Interviewer: The target is an Acinetobacter nucleotidyltransferase family protein, and the binder is a 67-residue minibinder.

Target sequence: MDHTRQLKQLIYSCPELMLRLQYLRDIHTHAYLSAGVIRNLVWSILHHQSYGFDQIEIDVIFYDLNDQQGLKEQRLTELLKQKFPNNEWDVVNQAYVHLWYKTDDGCSISQYQSLFDALSVWVETATAIAVRLLENDDIEIIAPFGLNDLFELKLRWNKRLVSYPVFLARIQAKQFLTRWEKLLVVDD

Starting binder: MRRVEMAGLSPEEAERAFEEWLEEAAREFRREHGGGDLLLPRAIGRLRRRFERYPEFPTLALFALIR

Modelled complex:
Amino acid sequence: MDHTRQLKQLIYSCPELMLRLQYLRDIHTHAYLSAGVIRNLVWSILHHQSYGFDQIEIDVIFYDLNDQQGLKEQRLTELLKQKFPNNEWDVVNQAYVHLWYKTDDGCSISQYQSLFDALSVWVETATAIAVRLLENDDIEIIAPFGLNDLFELKLRWNKRLVSYPVFLARIQAKQFLTRWEKLLVVDD
Amino acid sequence: MRRVEMAGLSPEEAERAFEEWLEEAAREFRREHGGGDLLLPRAIGRLRRRFERYPEFPTLALFALIR
């Protein structure tokens, strides 16, 4: 798809993102950079803003049934903080989110079956994206809702897990519409 | 989940209510999955960072900010 090539070119052209993708590949984690860092890069470029990596939070996800105790989560967090100390790293094994995640009405969720499954319940569709750098320097993208909402500047509620009032509260808390005035909240 | 609304609370009262909510969640987690792993303290850290960073966000929904 046209947006797939477009996303890859934007990523290749961002040295700070490429350094982090290369490091994750070098330590053989099969982990992905996900969500906010990718969305924010794309929306910043589309608004002709610079996107600085200093002091930002970066989400990292992986799927490992053998890490119920959280040892890989913790070790990867420590490695990333040592290598890139100016970032706040949020590393999550999606295989065991159900052990601690609660919905806004206090209910538990079922175990995700894959990273694709986990991303399929992200709060807004444009954020449901994860990327990693392959050995051949290609970029693997997981995007259950595709890339159209991301590149078309659409804030679309994903009704699969999170209620609409919480979606709206999140948009306000993260200041999406203030930061990126061309975004459109959609409902279709 | 007991008192989830924090409107009208002082900063100290809101922090106390959040800590009580965390302690209750931690007891439930340990009862269901045991203690001694890193998963629970890591999840608590994620929630605490969001509570501190987004003081106007509803406490029960803080998990929606982890994504």
């Amino acid at each position: 798809m046209d947006h797939t090539r477009q996303l890859k070119q934007l990523i290749y052209s961002c040295p700070e993102l490429m350094l982090r993708l290369q490091y994750l590949r070098d330590i053989h984690t099969h982990a992905y950079l996900s969500a906010g860092v990718i969305r924010n890069l794309v929306w910043s470029i589309l608004h002709h803003q610079s996107y600085g990596f200093d002091q930002i939070e970066i989400d990292v996800i992986f799927y490992d049934l053998n890490d119920q105790q959280g040892l890989k989560e913790q070790r990867l967090t420590e490695l990333l903080k040592q290598k890139f100390p100016n970032n706040e790293w949020d590393v999550v094994n999606q295989a065991y989110v159900h052990l601690w995640y609660k919905t806004d009405d206090g209910c538990s969720i079922s175990q995700y079956q894959s990273l694709f499954d986990a991303l399929s319940v992200w709060v807004e569709t444009a954020t449901a994206i994860a990327v990693r750098l392959l050995e051949n320097d290609d970029i693997e993208i997981i995007a259950p809702f595709g890339l159209n909402d991301l590149f078309e500047l659409k804030l679309r509620w994903n009704k699969r897990l999170v209620s609409y009032p919480v979606f709206l509260a999140r948009i306000q808390a993260k200041q999406f519409l203030t930061r990126w005035e061309k975004l459109l909240v959609v409902d279709d | 989940m007991r008192r989830v609304e924090m409107a009208g609370l002082s900063p100290e009262e809101a922090e106390r209510a959040f800590e009580e909510w965390l302690e209750e969640a931690a007891r439930e987690f340990r009862r269901e999955h045991g203690g001694g792993d890193l998963l629970l303290p890591r999840a608590i850290g994620r929630l605490r960072r969001r509570f501190e960073r987004y003081p106007e966000f509803p406490t029960l929904a803080l998990f929606a900010l982890i994504r």

What is the site like?

Designer: It combines acidic side chains, an aromatic and hydrophobic patch around target Trp100, and a helix carrying target Arg170. All structures and outcomes here are computed predictions, untested by experiment.

Interviewer: Binder Arg67 hydrogen-bonds to target Tyr112 and Arg170 and touches Trp122. Weaker or stronger with p.Arg67Leu?

Designer: Neither, as predicted against the start, our reference until a variant beats it. Leucine rests against target Tyr101 and Trp122, perhaps offsetting the lost hydrogen bonds.

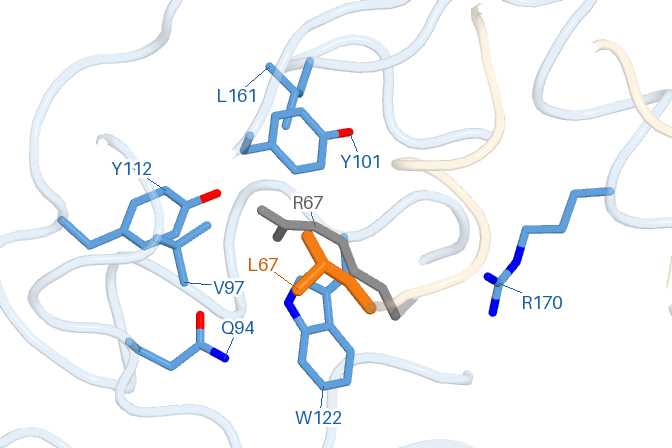
p.Arg67Leu near target Tyr101, Tyr112 and Trp122, with the old side chain gray, the new orange and target residues blue. These views use one predicted model apiece and draw its polar contacts as dashes; a bond that most other predictions lack is treated as absent in the text.

Interviewer: Binder Arg53, in helix 2, forms a salt bridge with target Glu88. Would p.Arg53Gly lose grip?

Designer: Yes, its predicted grip loosens greatly, and no reliable pose emerges. Glycine removes the charge and probably destabilizes the helix.

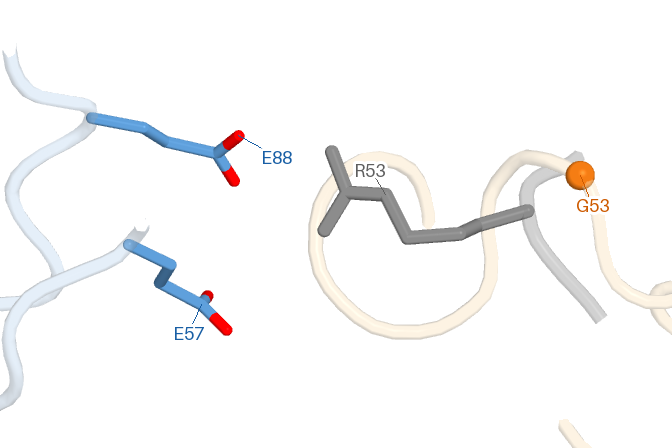
p.Arg53Gly overlaid on the reference pose, near target Glu57 and Glu88.

Interviewer: In helix 3, binder Ala64 touches target Val162, and its backbone hydrogen-bonds to Arg170. Predict how p.Ala64Ile affects complex formation.

Designer: It is predicted to be disfavoured. Isoleucine only grazes target Tyr101 and Arg170, while binder Phe57, Ala61 and Ile66 lose contacts. The branched side chain seems too large to let the helix settle.

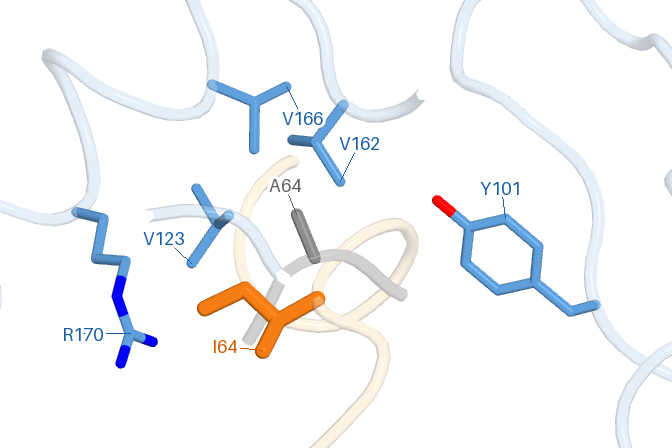
p.Ala64Ile near target Tyr101, Val162 and Arg170.

Interviewer: Binder Phe29 touches target Leu99. Binder Arg42 pairs with target Glu73 and hydrogen-bonds to Gln74, Thr77 and the Val91 backbone. Would p.Phe29Ala + p.Arg42Leu be an upgrade?

Designer: No, a predicted downgrade. Alanine makes no lasting contact, and leucine lies against target Gly70, Glu73 and Gln74 without the polar bonds. Either loss could be responsible.

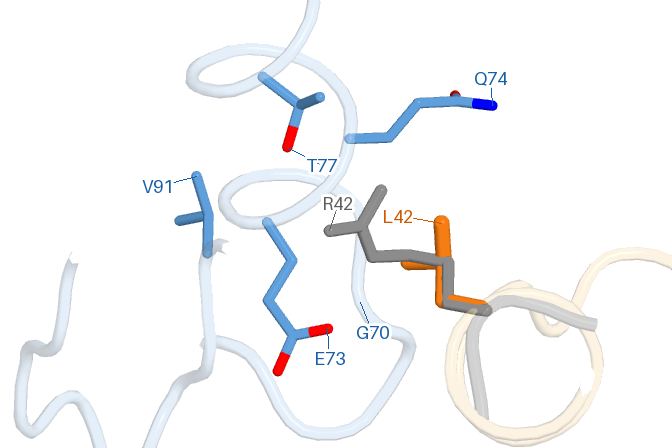
p.Arg42Leu near target Gly70, Glu73 and Gln74.

Interviewer: Back at binder Arg67, beside target Tyr112 and Trp122, would p.Arg67Lys compromise the hold?

Designer: Unlikely; the modelled hold stays about the same. Lysine keeps arginine's contacts and also reaches target Tyr101 and Leu161. Like leucine, it offers a hydrocarbon stretch, which may be what these aromatic rings need.

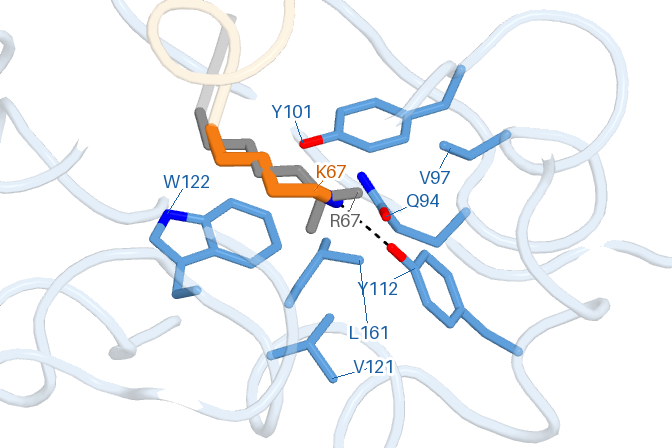
p.Arg67Lys near target Tyr101, Tyr112, Trp122 and Leu161.

Interviewer: Binder Arg50 bridges target Glu57 and Asp90, while binder Leu65 leans on target Arg170. Weaker or stronger with p.Arg50Pro + p.Leu65Tyr?

Designer: Much weaker in the prediction, with no dependable placement. Proline cannot form those salt bridges and probably disrupts helix 2, though the tyrosine may contribute too.

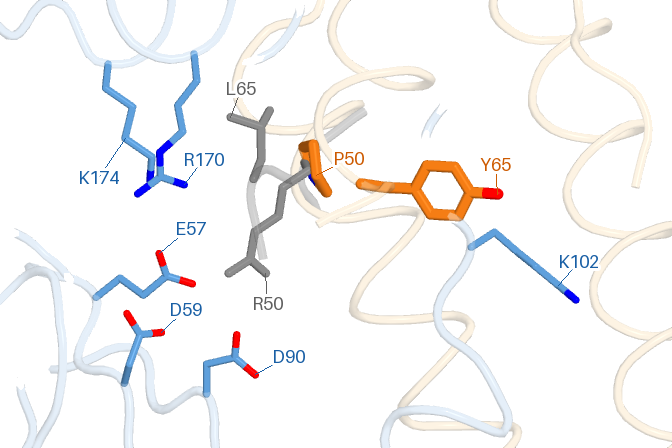
p.Arg50Pro + p.Leu65Tyr overlaid on the reference pose, near target Glu57, Asp90 and Arg170.

Interviewer: Binder Arg42 has that polar network around target Glu73. Would p.Arg42Phe alone lose grip?

Designer: Yes, the computed grip loosens sharply, leaving the pose uncertain. A phenyl ring supplies neither charge nor hydrogen bonds, and may fit less easily than leucine.

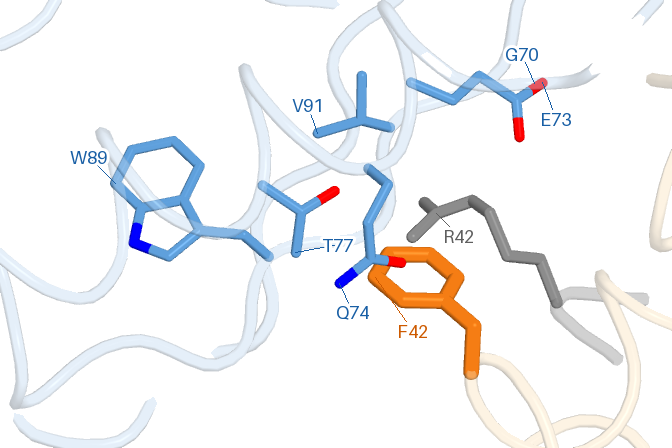
p.Arg42Phe overlaid on the reference pose, near target Glu73, Gln74 and Thr77.

Interviewer: Binder Arg46 pairs with target Glu73 and Asp90, hydrogen-bonds to the Val91 backbone and touches Val92 and Trp100. What does p.Arg46Pro do to complex formation?

Designer: It is predicted to be strongly disfavoured, with no convincing pose. Proline likely both dismantles that network and kinks helix 2.

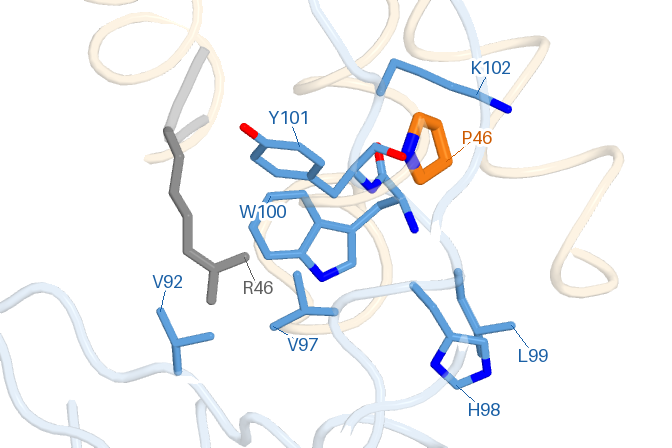
p.Arg46Pro overlaid on the reference pose, near target Val92 and Trp100.

Interviewer: Binder Ala61, in helix 3, sits against target Val166. Suppose someone swaps in p.Ala61Arg. An upgrade?

Designer: No, a large predicted downgrade, and the binder cannot be placed reliably. A long, charged side chain probably overfills this close hydrophobic contact.

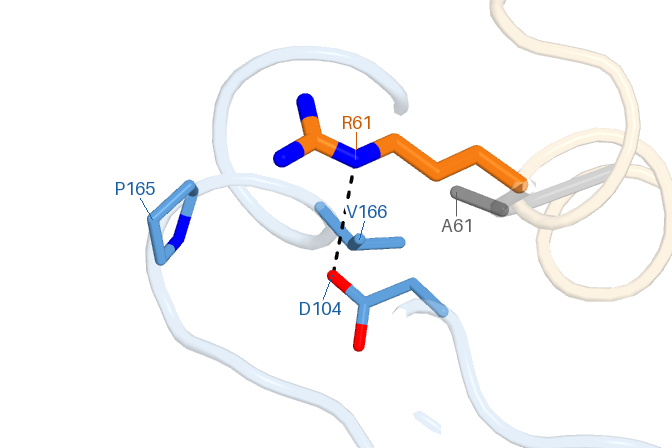
p.Ala61Arg near target Asp104, Pro165 and Val166.

Interviewer: Binder Asp37 touches target Gln69, and binder Arg42 bridges to target Glu73. Would p.Asp37Thr + p.Arg42Tyr compromise the hold?

Designer: Yes, severely, according to the prediction, which gives no trustworthy pose. The phenylalanine result suggests that a ring replacing Arg42 is enough to explain it; threonine's own effect is unknown.

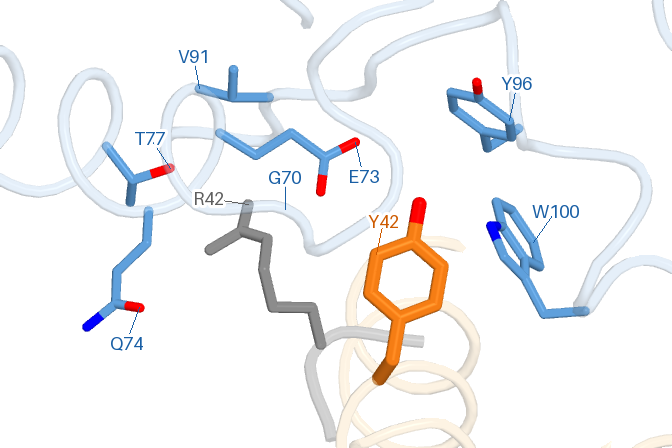
p.Arg42Tyr near target Glu73, Gln74 and Thr77.

Interviewer: Binder Arg50 pairs with target Glu57 and Asp90. Weaker or stronger with p.Arg50Lys?

Designer: Neither, as modelled. Lysine retains the bridge to target Glu57 only, and binder Arg49 gains packing against target Glu88. A positive charge may suffice here.

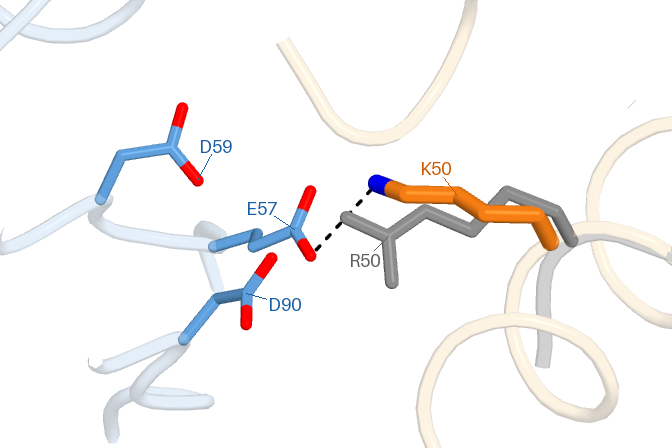
p.Arg50Lys near target Glu57, Asp59 and Asp90.

Interviewer: Binder Phe57, in a loop, covers target Ala169, Arg170 and Ala173. Would p.Phe57Val lose grip?

Designer: No, its predicted grip tightens, and this variant becomes the reference. Valine merely brushes target Ala173, but binder Leu60 now meets target Asp104 and Gly106, and binder Leu65 reaches target Ala173. Removing the ring may let helix 3 seat better.

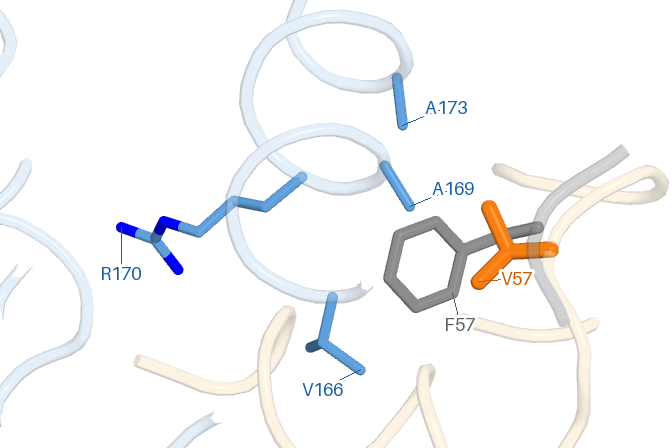
p.Phe57Val near target Ala169, Arg170 and Ala173.

Interviewer: Binder Leu60 now touches that target loop, while binder Arg31 has no stable target partner. Predict complex formation with p.Arg31Glu + p.Leu60Arg.

Designer: It is predicted to be disfavoured. Glutamate finds no partner either. The arginine hydrogen-bonds to the backbone of target Asp104 but leaves Gly106, and binder Leu65 loses target Ala173 and Lys174. Helix 3 may shift, though neither substitution can be singled out.

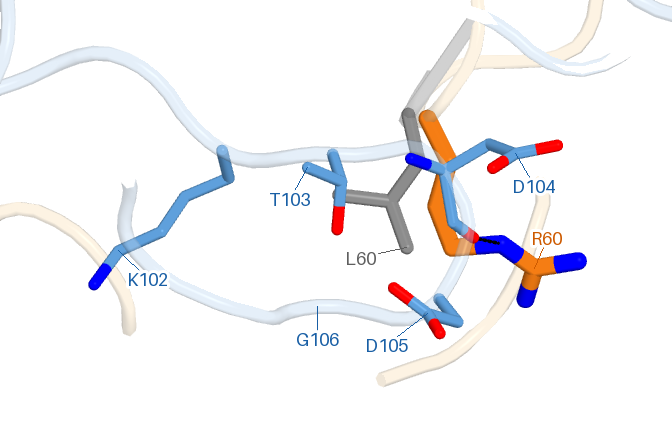
p.Leu60Arg near target Asp104 and Gly106.

Interviewer: Binder Pro41, in helix 2, makes no persistent target contact. Would p.Pro41Glu be an upgrade?

Designer: Yes, a predicted upgrade, and it joins p.Phe57Val in the reference. Glutamate also stays clear of the target. Binder Met1 gains a backbone hydrogen bond with target Gly106, while binder Leu38 and Leu39 lose theirs with target Gln69. The contacts don't explain the gain; removing proline may steady the helix.

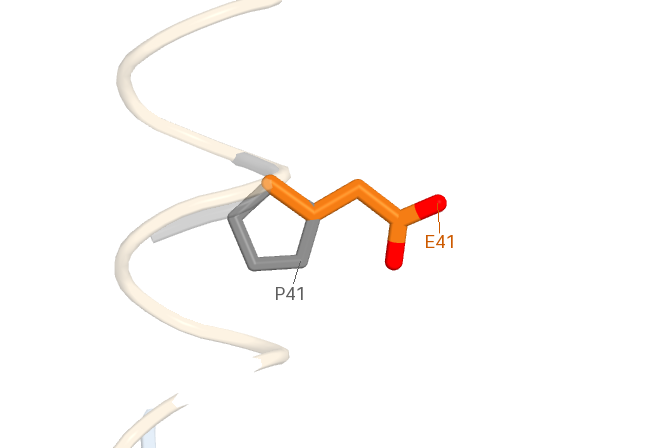
p.Pro41Glu, with no target residue close enough to draw.

Interviewer: Binder Leu65 rests on target Arg170 and Ala173. Would p.Leu65Trp compromise the hold?

Designer: Yes, a weaker hold is expected. Tryptophan adds target Ala169, and contacts form elsewhere with target Trp100 and Lys102, but binder Arg53 loses its bridge to target Glu88. The bulky ring may nudge the binder into a poorer overall fit.

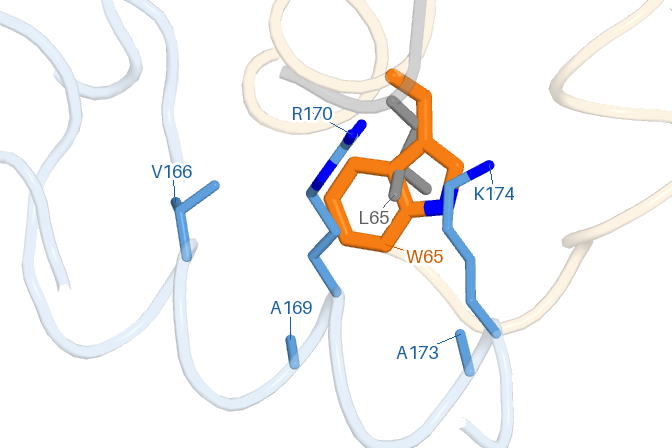
p.Leu65Trp near target Ala169, Arg170 and Ala173.

Interviewer: Binder Gly36, in a loop, skims target Gln69. Weaker or stronger with p.Gly36Asn?

Designer: Neither, by prediction, so the reference stands. Asparagine settles against target Gln69, while binder Met1 loses its bond to target Gly106. The changes may cancel.

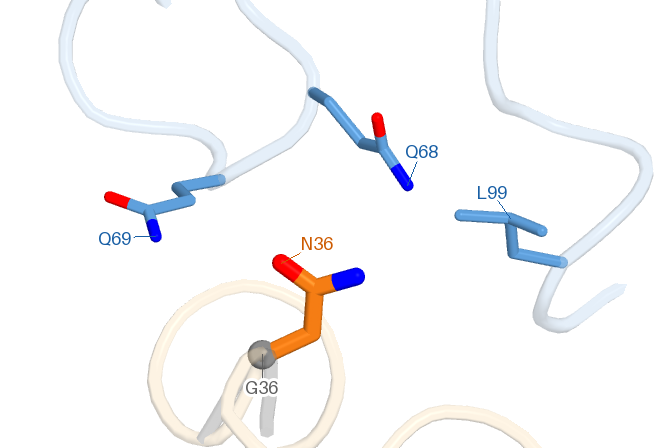
p.Gly36Asn near target Gln68 and Gln69.

Interviewer: Binder Ala25, in helix 1, has no regular target contact, and binder Gly36 still only skims target Gln69. Would p.Ala25Tyr + p.Gly36Leu lose grip?

Designer: No, the modelled grip tightens, and both enter the reference. Tyrosine hydrogen-bonds to the backbone of target Trp100, and leucine lies against target Gln68 and Gln69. Binder Arg3, Phe29 and Glu32 gain target Asp104, Trp100 and Lys102, respectively, while binder Met1, Arg46 and Arg53 lose target Gly106, Val92 and Glu88. The larger side chains plausibly extend the interface, but their contributions cannot be separated.

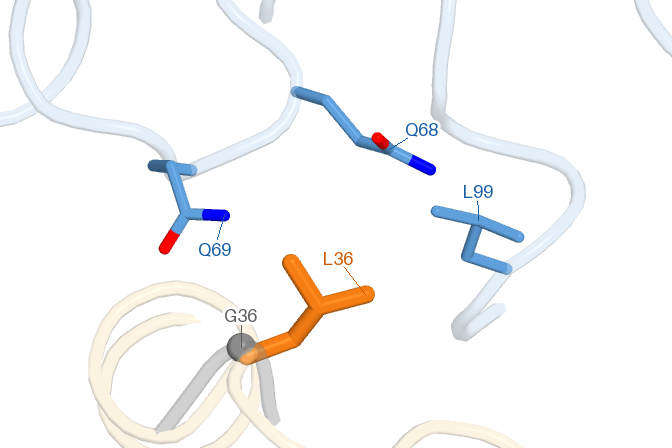
p.Gly36Leu near target Gln68, Gln69 and Leu99.

Interviewer: Which variant ranks highest overall?

Designer: The one carrying p.Ala25Tyr + p.Gly36Leu + p.Pro41Glu + p.Phe57Val. It is predicted to bind far better than the start, with a confidently modelled interface.

Its sequence: MRRVEMAGLSPEEAERAFEEWLEEYAREFRREHGGLDLLLERAIGRLRRRFERYPEVPTLALFALIR

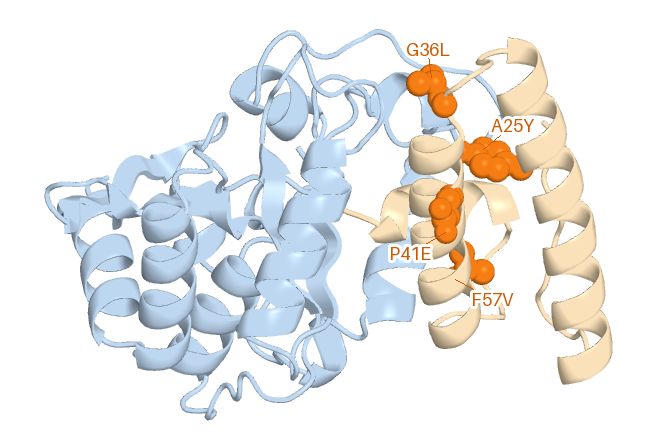
The final complex, with the target pale blue, the binder pale orange and side chains differing from the start as orange spheres.

Interviewer: What does this target want from a binder?

Designer: The predictions favour an unbroken, positively charged helix 2 facing target Glu57, Glu73, Glu88 and Asp90. Binder Arg42 and Arg46 supply both salt bridges and hydrogen bonds, supported by Arg49, Arg50 and Arg53, the last now paired with target Glu57. Lysine also serves at binder position 50. Hydrophobic binder residues Phe29, Leu39, Ala43, Phe63 and Ile66 gather around target Trp100.

Elsewhere on the binder, the predictions favour modest size: alanine at 61 and 64, valine over phenylalanine at 57, and leucine over tryptophan at 65. Position 67 accepts arginine, lysine or leucine. Glutamate is preferred to proline at 41, and Tyr25 and Leu36 help as a pair. The predictions argue against proline or glycine replacing the helix 2 arginines, aromatic rings at 42, and extra bulk where helix 3 meets the target.